# Fitting a Small Binder to a Phenylalanine on a Loop

A phenylalanine on a loop is the landmark of this site. It has a serine before it, a proline close behind, and then a short strand carrying an acid, two small or greasy residues, a base and another phenylalanine. The target is isopentenyl-diphosphate Delta-isomerase from unclassified Gammaproteobacteria, an enzyme that interconverts two five-carbon building blocks of isoprenoids. The binder is a 66-residue miniprotein.

Every verdict on binding here comes from a computed prediction of the interface, and the structures are modelled too; nothing is measured.

Target sequence: MSKHPVSSPEEELILVDSSDKSIGYLSKLEAHQGTGTLHRAFSVFLFNKKGQLLLQQRSREKLLWPLFWSNSCCSPPRSGESPEKAVHRRLREELGVSSRVSFLFKFEYKAAFKDIGTEHELCWVWAGKIEEKNLSFNPSEIEAIRFVFPEELDSELARNGDQYTPWIKIEWQRIKEEYMSSIKDILV

Starting binder: MYRVRTKYPNFLKKIVGYLFEFPLQVDGSLTVAPRDGELVIRTDLSRDEIKEFLRRKLGKIDFFIE

Backbone model:
Amino acid sequence: MSKHPVSSPEEELILVDSSDKSIGYLSKLEAHQGTGTLHRAFSVFLFNKKGQLLLQQRSREKLLWPLFWSNSCCSPPRSGESPEKAVHRRLREELGVSSRVSFLFKFEYKAAFKDIGTEHELCWVWAGKIEEKNLSFNPSEIEAIRFVFPEELDSELARNGDQYTPWIKIEWQRIKEEYMSSIKDILV
Amino acid sequence: MYRVRTKYPNFLKKIVGYLFEFPLQVDGSLTVAPRDGELVIRTDLSRDEIKEFLRRKLGKIDFFIE
């Protein structure tokens, strides 16, 4: 397994306004400095056939929120990538899978990690199915993985929420409120 | 907590998939963390249960679990 990150500080991110209109590009390093620069990103929620969500613990090598637990996969697209192409590229690089994904919703959030850096993202949230036998996760990006039922995630966020990234809390709440029928359709 | 090793490094990736596929009837939380040359596993199952399951999946491929 690779021990090195799949992304670099010089890769260019897609800057957007709050309406998701592309307005330019900026390096990954610069976009996360200070109070953060709004850029496009994605989050993926992958469920196995039992209905369990794949969670990842972020690698100790990550600059922001190292060792925090989060959804299955998230990353910014690179300049020139369509949203779906970026999701599939990162799923292969980080998890070793080629799962089909369905778009759910967009949202904007901003979160600072100590005084180290800030995420300010217009995030596209996707859901999909995963077969565990195909999983081959990249240890340079992922410290550990778990599969949890939705009720177990609810308990985890209630008891150990400080060990979870800020965006999974927002994303999961909205998925529970508005998109559980979509998740069920994906698993049929 | 258990550590799984094999002298065939490519099989460590397959072992990850097997452990989550249907490794253990029990619904206990299974955490898998790859380390250099091994997998660190947290589970409610006994070492013998894991060993028996992995033996079925790996056939003749040797592995060690402690």
């Amino acid at each position: 397994m690779s021990k090195h990150p799949v992304s670099s500080p010089e890769e260019e991110l897609i800057l957007v306004d709050s309406s998701d209109k592309s307005i330019g590009y900026l390096s990954k390093l610069e976009a996360h400095q200070g109070t953060g620069t709004l850029h496009r990103a994605f989050s993926v929620f992958l469920f196995n056939k039992k209905g369990q969500l794949l969670l990842q613990q972020r690698s100790r090598e990550k600059l922001l929120w190292p060792l925090f637990w989060s959804n299955s996969c998230c990353s910014p697209p690179r300049s020139g990538e369509s949203p779906e192409k970026a999701v599939h590229r990162r799923l292969r690089e980080e998890l070793g899978v080629s799962s089909r994904v369905s778009f759910l919703f967009k949202f904007e959030y901003k979160a600072a990690f100590k005084d180290i850096g800030t995420e300010h993202e217009l995030c596209w949230v996707w859901a999909g199915k995963i077969e565990e036998k195909n999983l081959s996760f990249n240890p340079s990006e992922i410290e550990a993985i778990r599969f949890v039922f939705p009720e177990e995630l609810d308990s985890e966020l209630a008891r150990n929420g400080d060990q979870y990234t800020p965006w999974i809390k927002i994303e999961w709440q909205r998925i529970k409120e508005e998109y559980m029928s979509s998740i069920k359709d994906i698993l049929v | 907590m258990y550590r799984v090793r094999t002298k065939y490094p490519n099989f460590l990736k397959k072992i990850v998939g097997y452990l989550f596929e249907f490794p253990l009837q029990v619904d206990g939380s299974l955490t898998v963390a790859p380390r250099d040359g091994e997998l660190v596993i947290r589970t409610d199952l006994s070492r013998d249960e894991i060993k028996e399951f992995l033996r079925r999946k790996l056939g003749k491929i040797d592995f060690f679990i402690e």

The landmark is the target's Phe137, the strand runs from Glu143 to Phe147, and Glu132 and Lys133 lie on a nearby helix. The starting binder has no dependable placement on the target, so its contacts can't yet be read. It is the first baseline, and each round changes the current one.

## Leucine for Phe20, alanine for Glu21

Should leucine in place of Phe20, together with alanine in place of Glu21, be considered a gain-of-binding variant? Both residues sit on the binder's first helix, one aromatic and one acidic. Their partners in the baseline are unknown.

No, it is predicted to lose binding, and the baseline stays. The new complex is no better placed, so contacts can't explain the loss. Perhaps the smaller side chains offer less to hold, but the pair can't be separated.

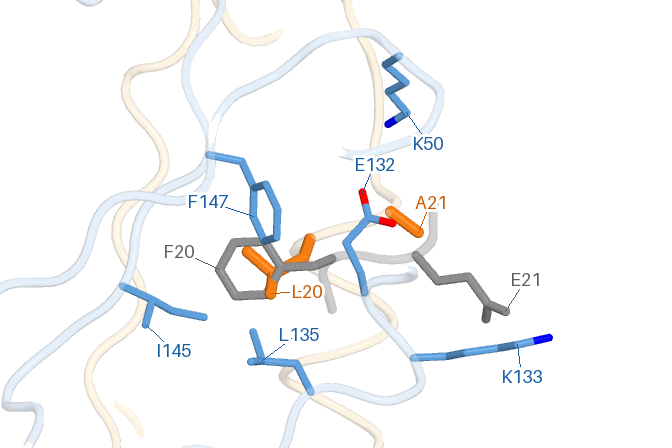
Leucine in place of Phe20 and alanine in place of Glu21, with the old side chains gray, the new ones orange and target residues, including Glu132, Lys133 and Ile145, blue. These views use one predicted model apiece and draw its polar contacts as dashes; a bond that most other predictions lack is treated as absent in the text.

## Leucine for Phe20, glycine for Asp27

What's the binding outcome of leucine in place of Phe20 combined with glycine in place of Asp27? Phe20 is on the first helix and Asp27 on the loop after it. Neither has a readable contact in the baseline.

A predicted reduction, so neither change is kept. The placement remains unclear. Glycine removes a negative charge, a possible cost near a target surface with Lys49 and Lys50, but the leucine may be responsible instead.

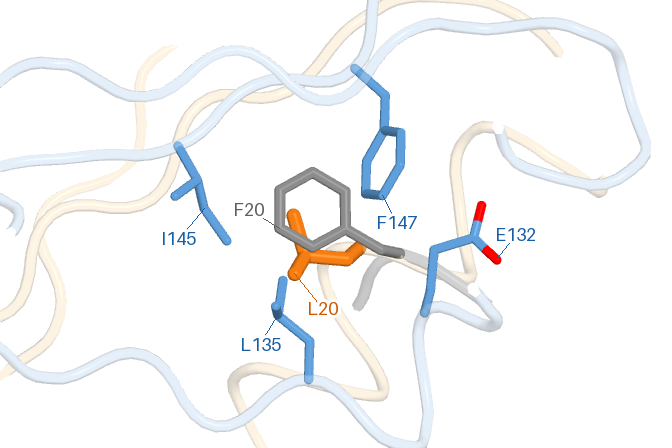
Leucine in place of Phe20, near the target's Glu132, Leu135, Ile145 and Phe147.

## Phenylalanine for Arg35

Would you expect phenylalanine in place of Arg35 to help this binder engage the target? Arg35 is a long, positively charged residue on the binder's second strand. Its contacts are still unreadable.

No, the prediction is that it hinders engagement, and the arginine stays. This change is made alone, so the loss belongs to it. The variant has no trustworthy placement either, but losing a positive charge may matter beside acids such as the target's Glu143.

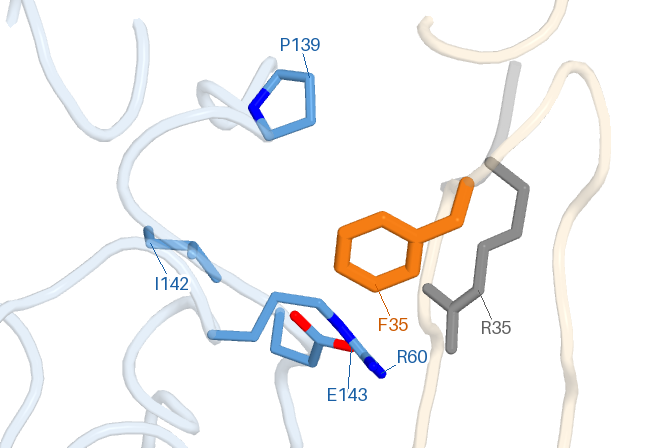
Phenylalanine in place of Arg35, near the target's Arg60, Pro139, Ile142 and Glu143.

## Asparagine for Lys13, glycine for Leu30

How does asparagine in place of Lys13, with glycine in place of Leu30, change affinity for the target? Lys13 is on the first helix and Leu30 on the second strand. The baseline shows no dependable partner for either.

It probably lowers it, by prediction, and the baseline is unchanged. The model still can't settle the complex. Both replacements are smaller, which may cost contact or stability, though which one matters is open.

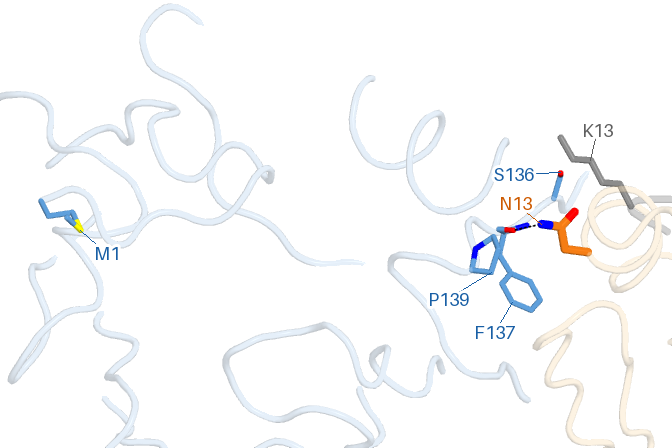
Asparagine in place of Lys13, near the target's Met1, Ser136, Phe137 and Pro139.

## Leucine for Phe20, threonine for Pro34

Say whether leucine in place of Phe20, made along with threonine in place of Pro34, hurts or helps the binder's binding to the target. Phe20 belongs to the first helix, Pro34 to the second strand. What they touch remains unknown.

It hurts, according to the prediction, and both changes are dropped. No contacts can be read afterward. Leucine is greasy but lacks the aromatic ring, a plausible cost that the threonine's presence leaves unproven.

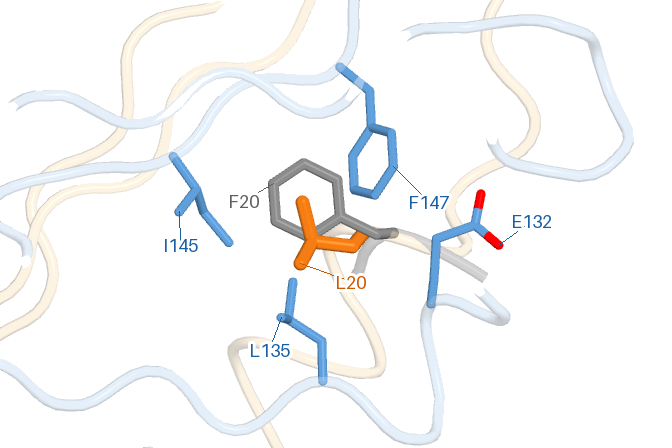
Leucine in place of Phe20, near the target's Glu132, Leu135, Ile145 and Phe147.

## Proline for Ser29, valine for Pro34

Does proline in place of Ser29, paired with valine in place of Pro34, strengthen how the binder holds onto the target? Ser29 is in the loop before the second strand, and Pro34 is within that strand. Neither has a known partner.

No, predicted binding stays roughly where it was, so the baseline continues without these changes. Yet the placement is now clear: Val34 rests against the target's Phe137 and Pro139, while Pro29 has no lasting contact. Greasy valine suits that greasy pair, but the contact brings no predicted gain.

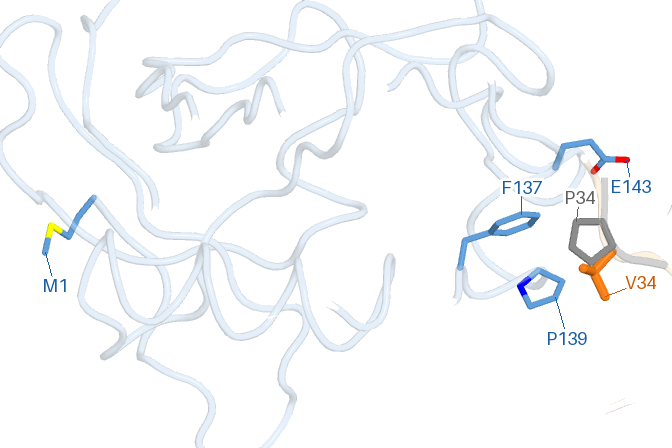
Valine in place of Pro34, near the target's Met1, Phe137, Pro139 and Glu143.

## Alanine for Val16, alanine for Leu30

Should alanine in place of Val16, with alanine also in place of Leu30, be considered a gain-of-binding variant? Val16 is on the first helix and Leu30 on the second strand. Both are greasy, and the baseline gives no reliable view of their surroundings.

No, it is predicted to lose binding, and the baseline holds. The variant's contacts are unreadable too. Trimming two greasy side chains may weaken the interface or the binder's own packing; the round can't say which.

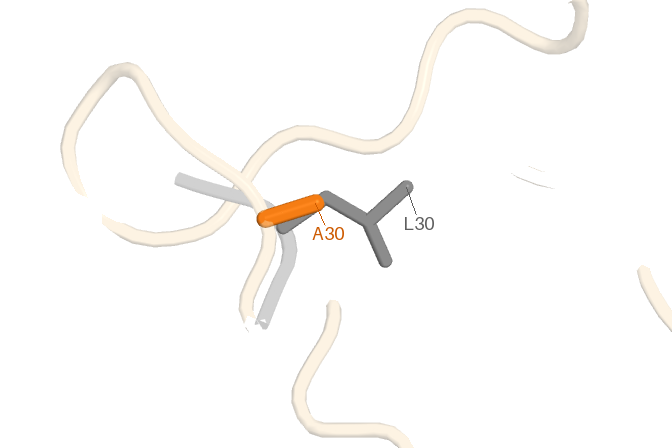
Alanine in place of Leu30, with no target residue close enough to be drawn.

## Serine for Pro34

What's the binding outcome of serine in place of Pro34? This is the second-strand position again, now changed alone. The baseline still has proline there, with no readable contact.

A predicted improvement, and serine becomes part of the baseline. The complex is now dependably placed: Ser34 sits against Phe137, and its backbone hydrogen-bonds with the backbone of Glu143. Proline lacks the backbone hydrogen that serine has, which may be part of the reason. Threonine and valine have it too, without a gain in their paired rounds, so it can't be the whole story.

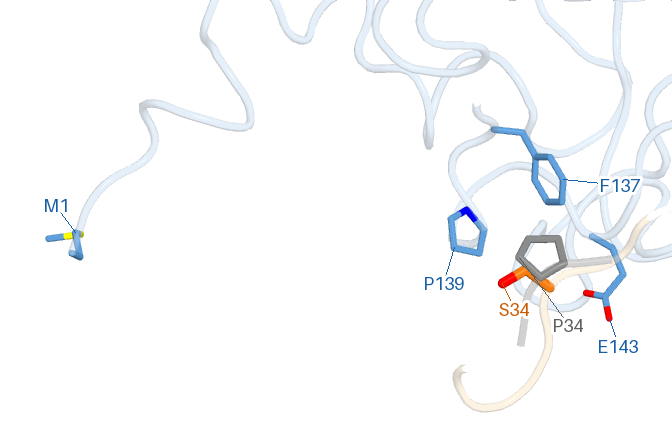
Serine in place of Pro34, near the target's Met1, Phe137, Pro139 and Glu143.

## Lysine for Phe20, isoleucine for Val32

Would you expect lysine in place of Phe20, plus isoleucine in place of Val32, to help this binder engage the target? Contacts can now be read. On the first helix, Phe20 lies against the target's Glu132, Ile145, Arg146 and Phe147. On the second strand, Val32 pairs backbone to backbone with Ile145.

No, it should hinder engagement badly, by prediction, and the baseline stays. The dependable placement is gone, and both sets of contacts with it. Lysine gives up an aromatic surface that suits Ile145 and Phe147, a likely cost, though isoleucine may share the blame.

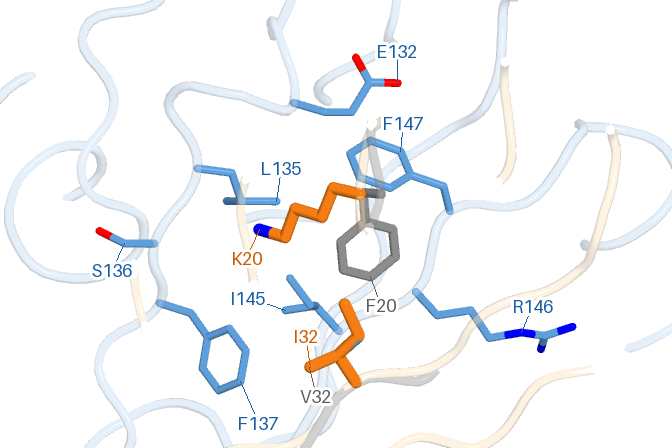
Lysine in place of Phe20 and isoleucine in place of Val32, laid onto the earlier design's pose, near the target's Glu132, Phe137, Ile145 and Phe147.

## Glutamate for Asn10, arginine for Lys51

How does glutamate in place of Asn10, joined by arginine in place of Lys51, change affinity for the target? Asn10 is on the first helix and Lys51 on the second. Neither makes a lasting contact with the target.

It probably raises it, by prediction, and both changes enter the baseline. The new residues make no lasting contact either, so the interface doesn't explain the gain, and credit can't be divided.

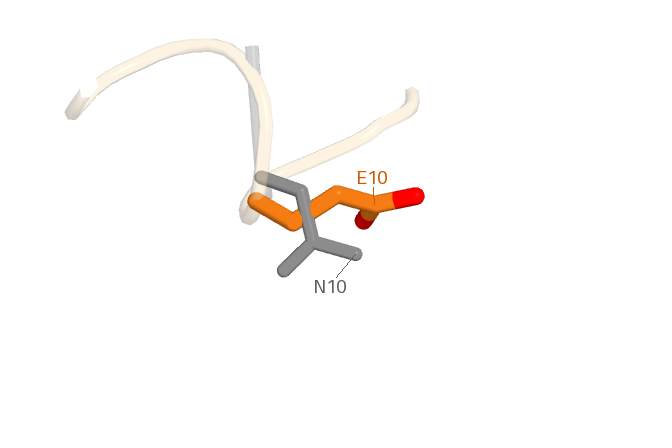
Glutamate in place of Asn10, with no target residue close enough to be drawn.

## Aspartate for Glu21

Say whether aspartate in place of Glu21 hurts or helps the binder's binding to the target. Glu21, on the first helix, rests against the target's Lys133.

It hurts, the prediction says, and glutamate stays. Aspartate keeps no steady contact with the target, and the binder's Val16 also loses its touch on Ser136. The charge is the same but the side chain is shorter, so reach is the likely problem.

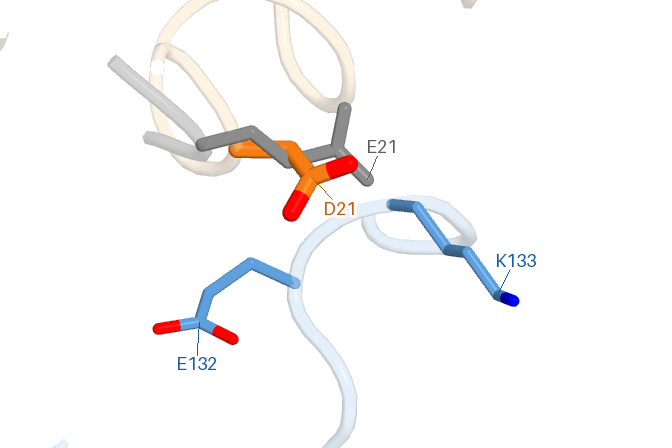
Aspartate in place of Glu21, near the target's Glu132 and Lys133.

## Threonine for Gly28, phenylalanine for Val32

Does threonine in place of Gly28, alongside phenylalanine in place of Val32, strengthen how the binder holds onto the target? In the loop, Gly28's backbone hydrogen-bonds to the target's Arg146. In the second strand, Val32 keeps its backbone pairing with Ile145.

No, predicted binding gets much weaker, and the baseline is untouched. The model loses its dependable placement, so neither bond can be counted on. Both new side chains are larger, and crowding is a reasonable suspicion, but the two effects are tangled.

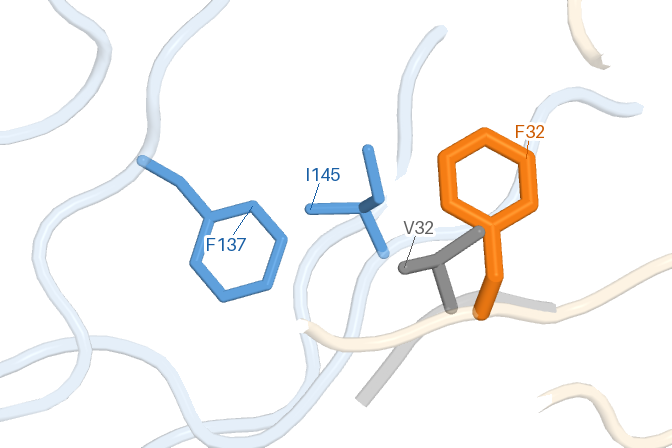
Phenylalanine in place of Val32, near the target's Phe137 and Ile145.

## Alanine for Pro23, tyrosine for Phe53

Should alanine in place of Pro23, taken with tyrosine in place of Phe53, be considered a gain-of-binding variant? Pro23 is on the first helix and Phe53 on the second. Neither holds a steady contact with the target.

Yes, it is predicted to gain binding by a wide margin, and both changes join the baseline. Still, neither new residue touches the target steadily. The differences are nearby: Phe20 adds Leu135, Leu24 meets Lys49, and Leu24's backbone hydrogen-bonds to Lys50, while Gly28's bond to Arg146 disappears. Replacing proline may let neighboring Leu24 settle differently, but the tyrosine's share is unknown.

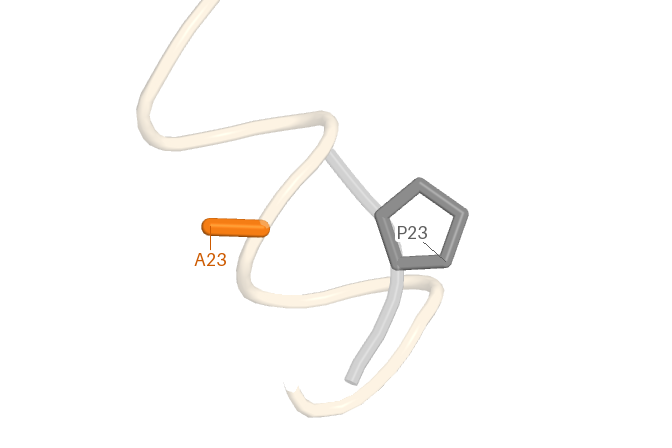
Alanine in place of Pro23, with the old binder laid onto the new pose and no target residue close enough to be drawn.

## Isoleucine for Lys13, proline for Val32

What's the binding outcome of isoleucine in place of Lys13 together with proline in place of Val32? On the first helix, Lys13 lies against the target's Ser136. On the second strand, Val32 touches Phe137 and pairs backbone to backbone with Ile145.

A large predicted reduction, so the baseline is kept. No dependable contacts remain. Proline lacks a backbone hydrogen, which may disrupt the strand pairing, but the loss of lysine's charge can't be ruled out.

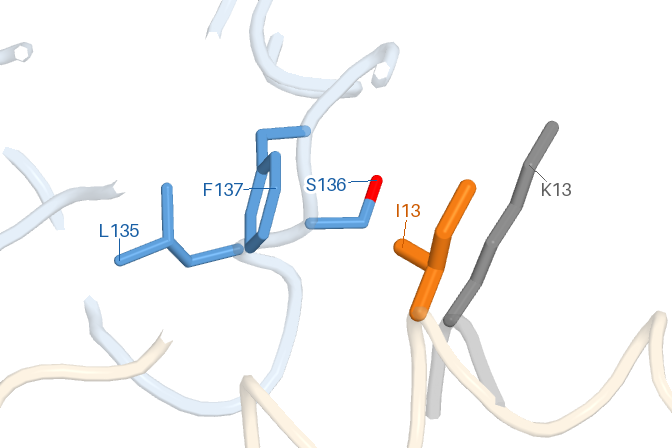
Isoleucine in place of Lys13, laid onto the earlier design's pose, near the target's Leu135, Ser136 and Phe137.

## Glutamine for Lys13, tyrosine for Val32

Would you expect glutamine in place of Lys13, accompanied by tyrosine in place of Val32, to help this binder engage the target? The starting contacts are the same: Lys13 against Ser136, and Val32 against Phe137 with its backbone paired to Ile145.

No, it should hinder engagement severely, by prediction, and neither change is carried forward. The placement is lost again. Tyrosine is much bulkier than valine and may not fit, though glutamine also removes a charge.

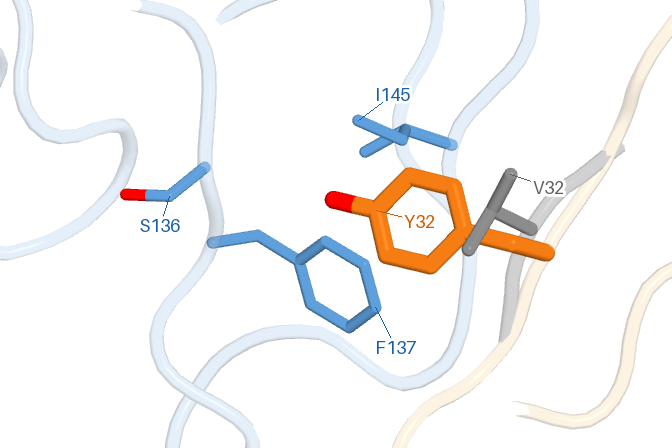
Tyrosine in place of Val32, laid onto the earlier design's pose, near the target's Ser136, Phe137 and Ile145.

## The design that remains

The overall best is the baseline carrying serine at 34, glutamate at 10, arginine at 51, alanine at 23 and tyrosine at 53. It is predicted to bind far better than the start, with a dependably placed interface.

Final binder: MYRVRTKYPEFLKKIVGYLFEFALQVDGSLTVASRDGELVIRTDLSRDEIREYLRRKLGKIDFFIE

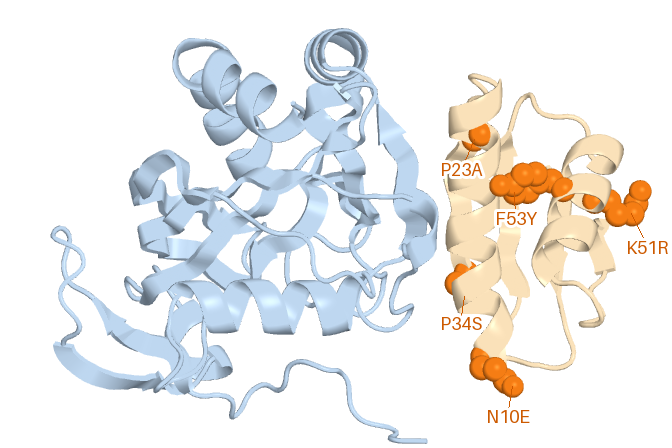
The whole final complex, with the target pale blue, the binder pale orange and the side chains that differ from the start shown as orange spheres.

## What this target wants from a binder

The predictions favor a greasy, aromatic first helix. Phe20 is its center, reaching Glu132, Leu135, Ile145, Arg146 and Phe147 of the target; leucine and lysine there both accompany losses, always with a second change. Val16, against Ser136 and Phe137, and Leu24, against Lys49, Lys50 and Glu132, extend that surface.

The second strand needs to pair with the target's strand. Val32 and Ser34 do so with Ile145 and Glu143. At 32, the predictions favor keeping valine: isoleucine, phenylalanine, tyrosine and proline all come with large losses, though never alone. At 34, serine is the clear choice over proline, while valine and threonine show no gain in combination.

Charge belongs at the rim. Arg35 forms a salt bridge with Glu143, despite the target's Arg60 nearby, and phenylalanine alone is worse there. Asp27 pairs with Lys50. Glu21 is favored over the shorter aspartate, and Lys13 over asparagine, isoleucine or glutamine, with the last three tested only in pairs.

Finally, changes away from the contacts can matter, as the pairs at 10 and 51 and at 23 and 53 suggest, even when the interface doesn't show why. Whether any of these designs truly binds is unknown.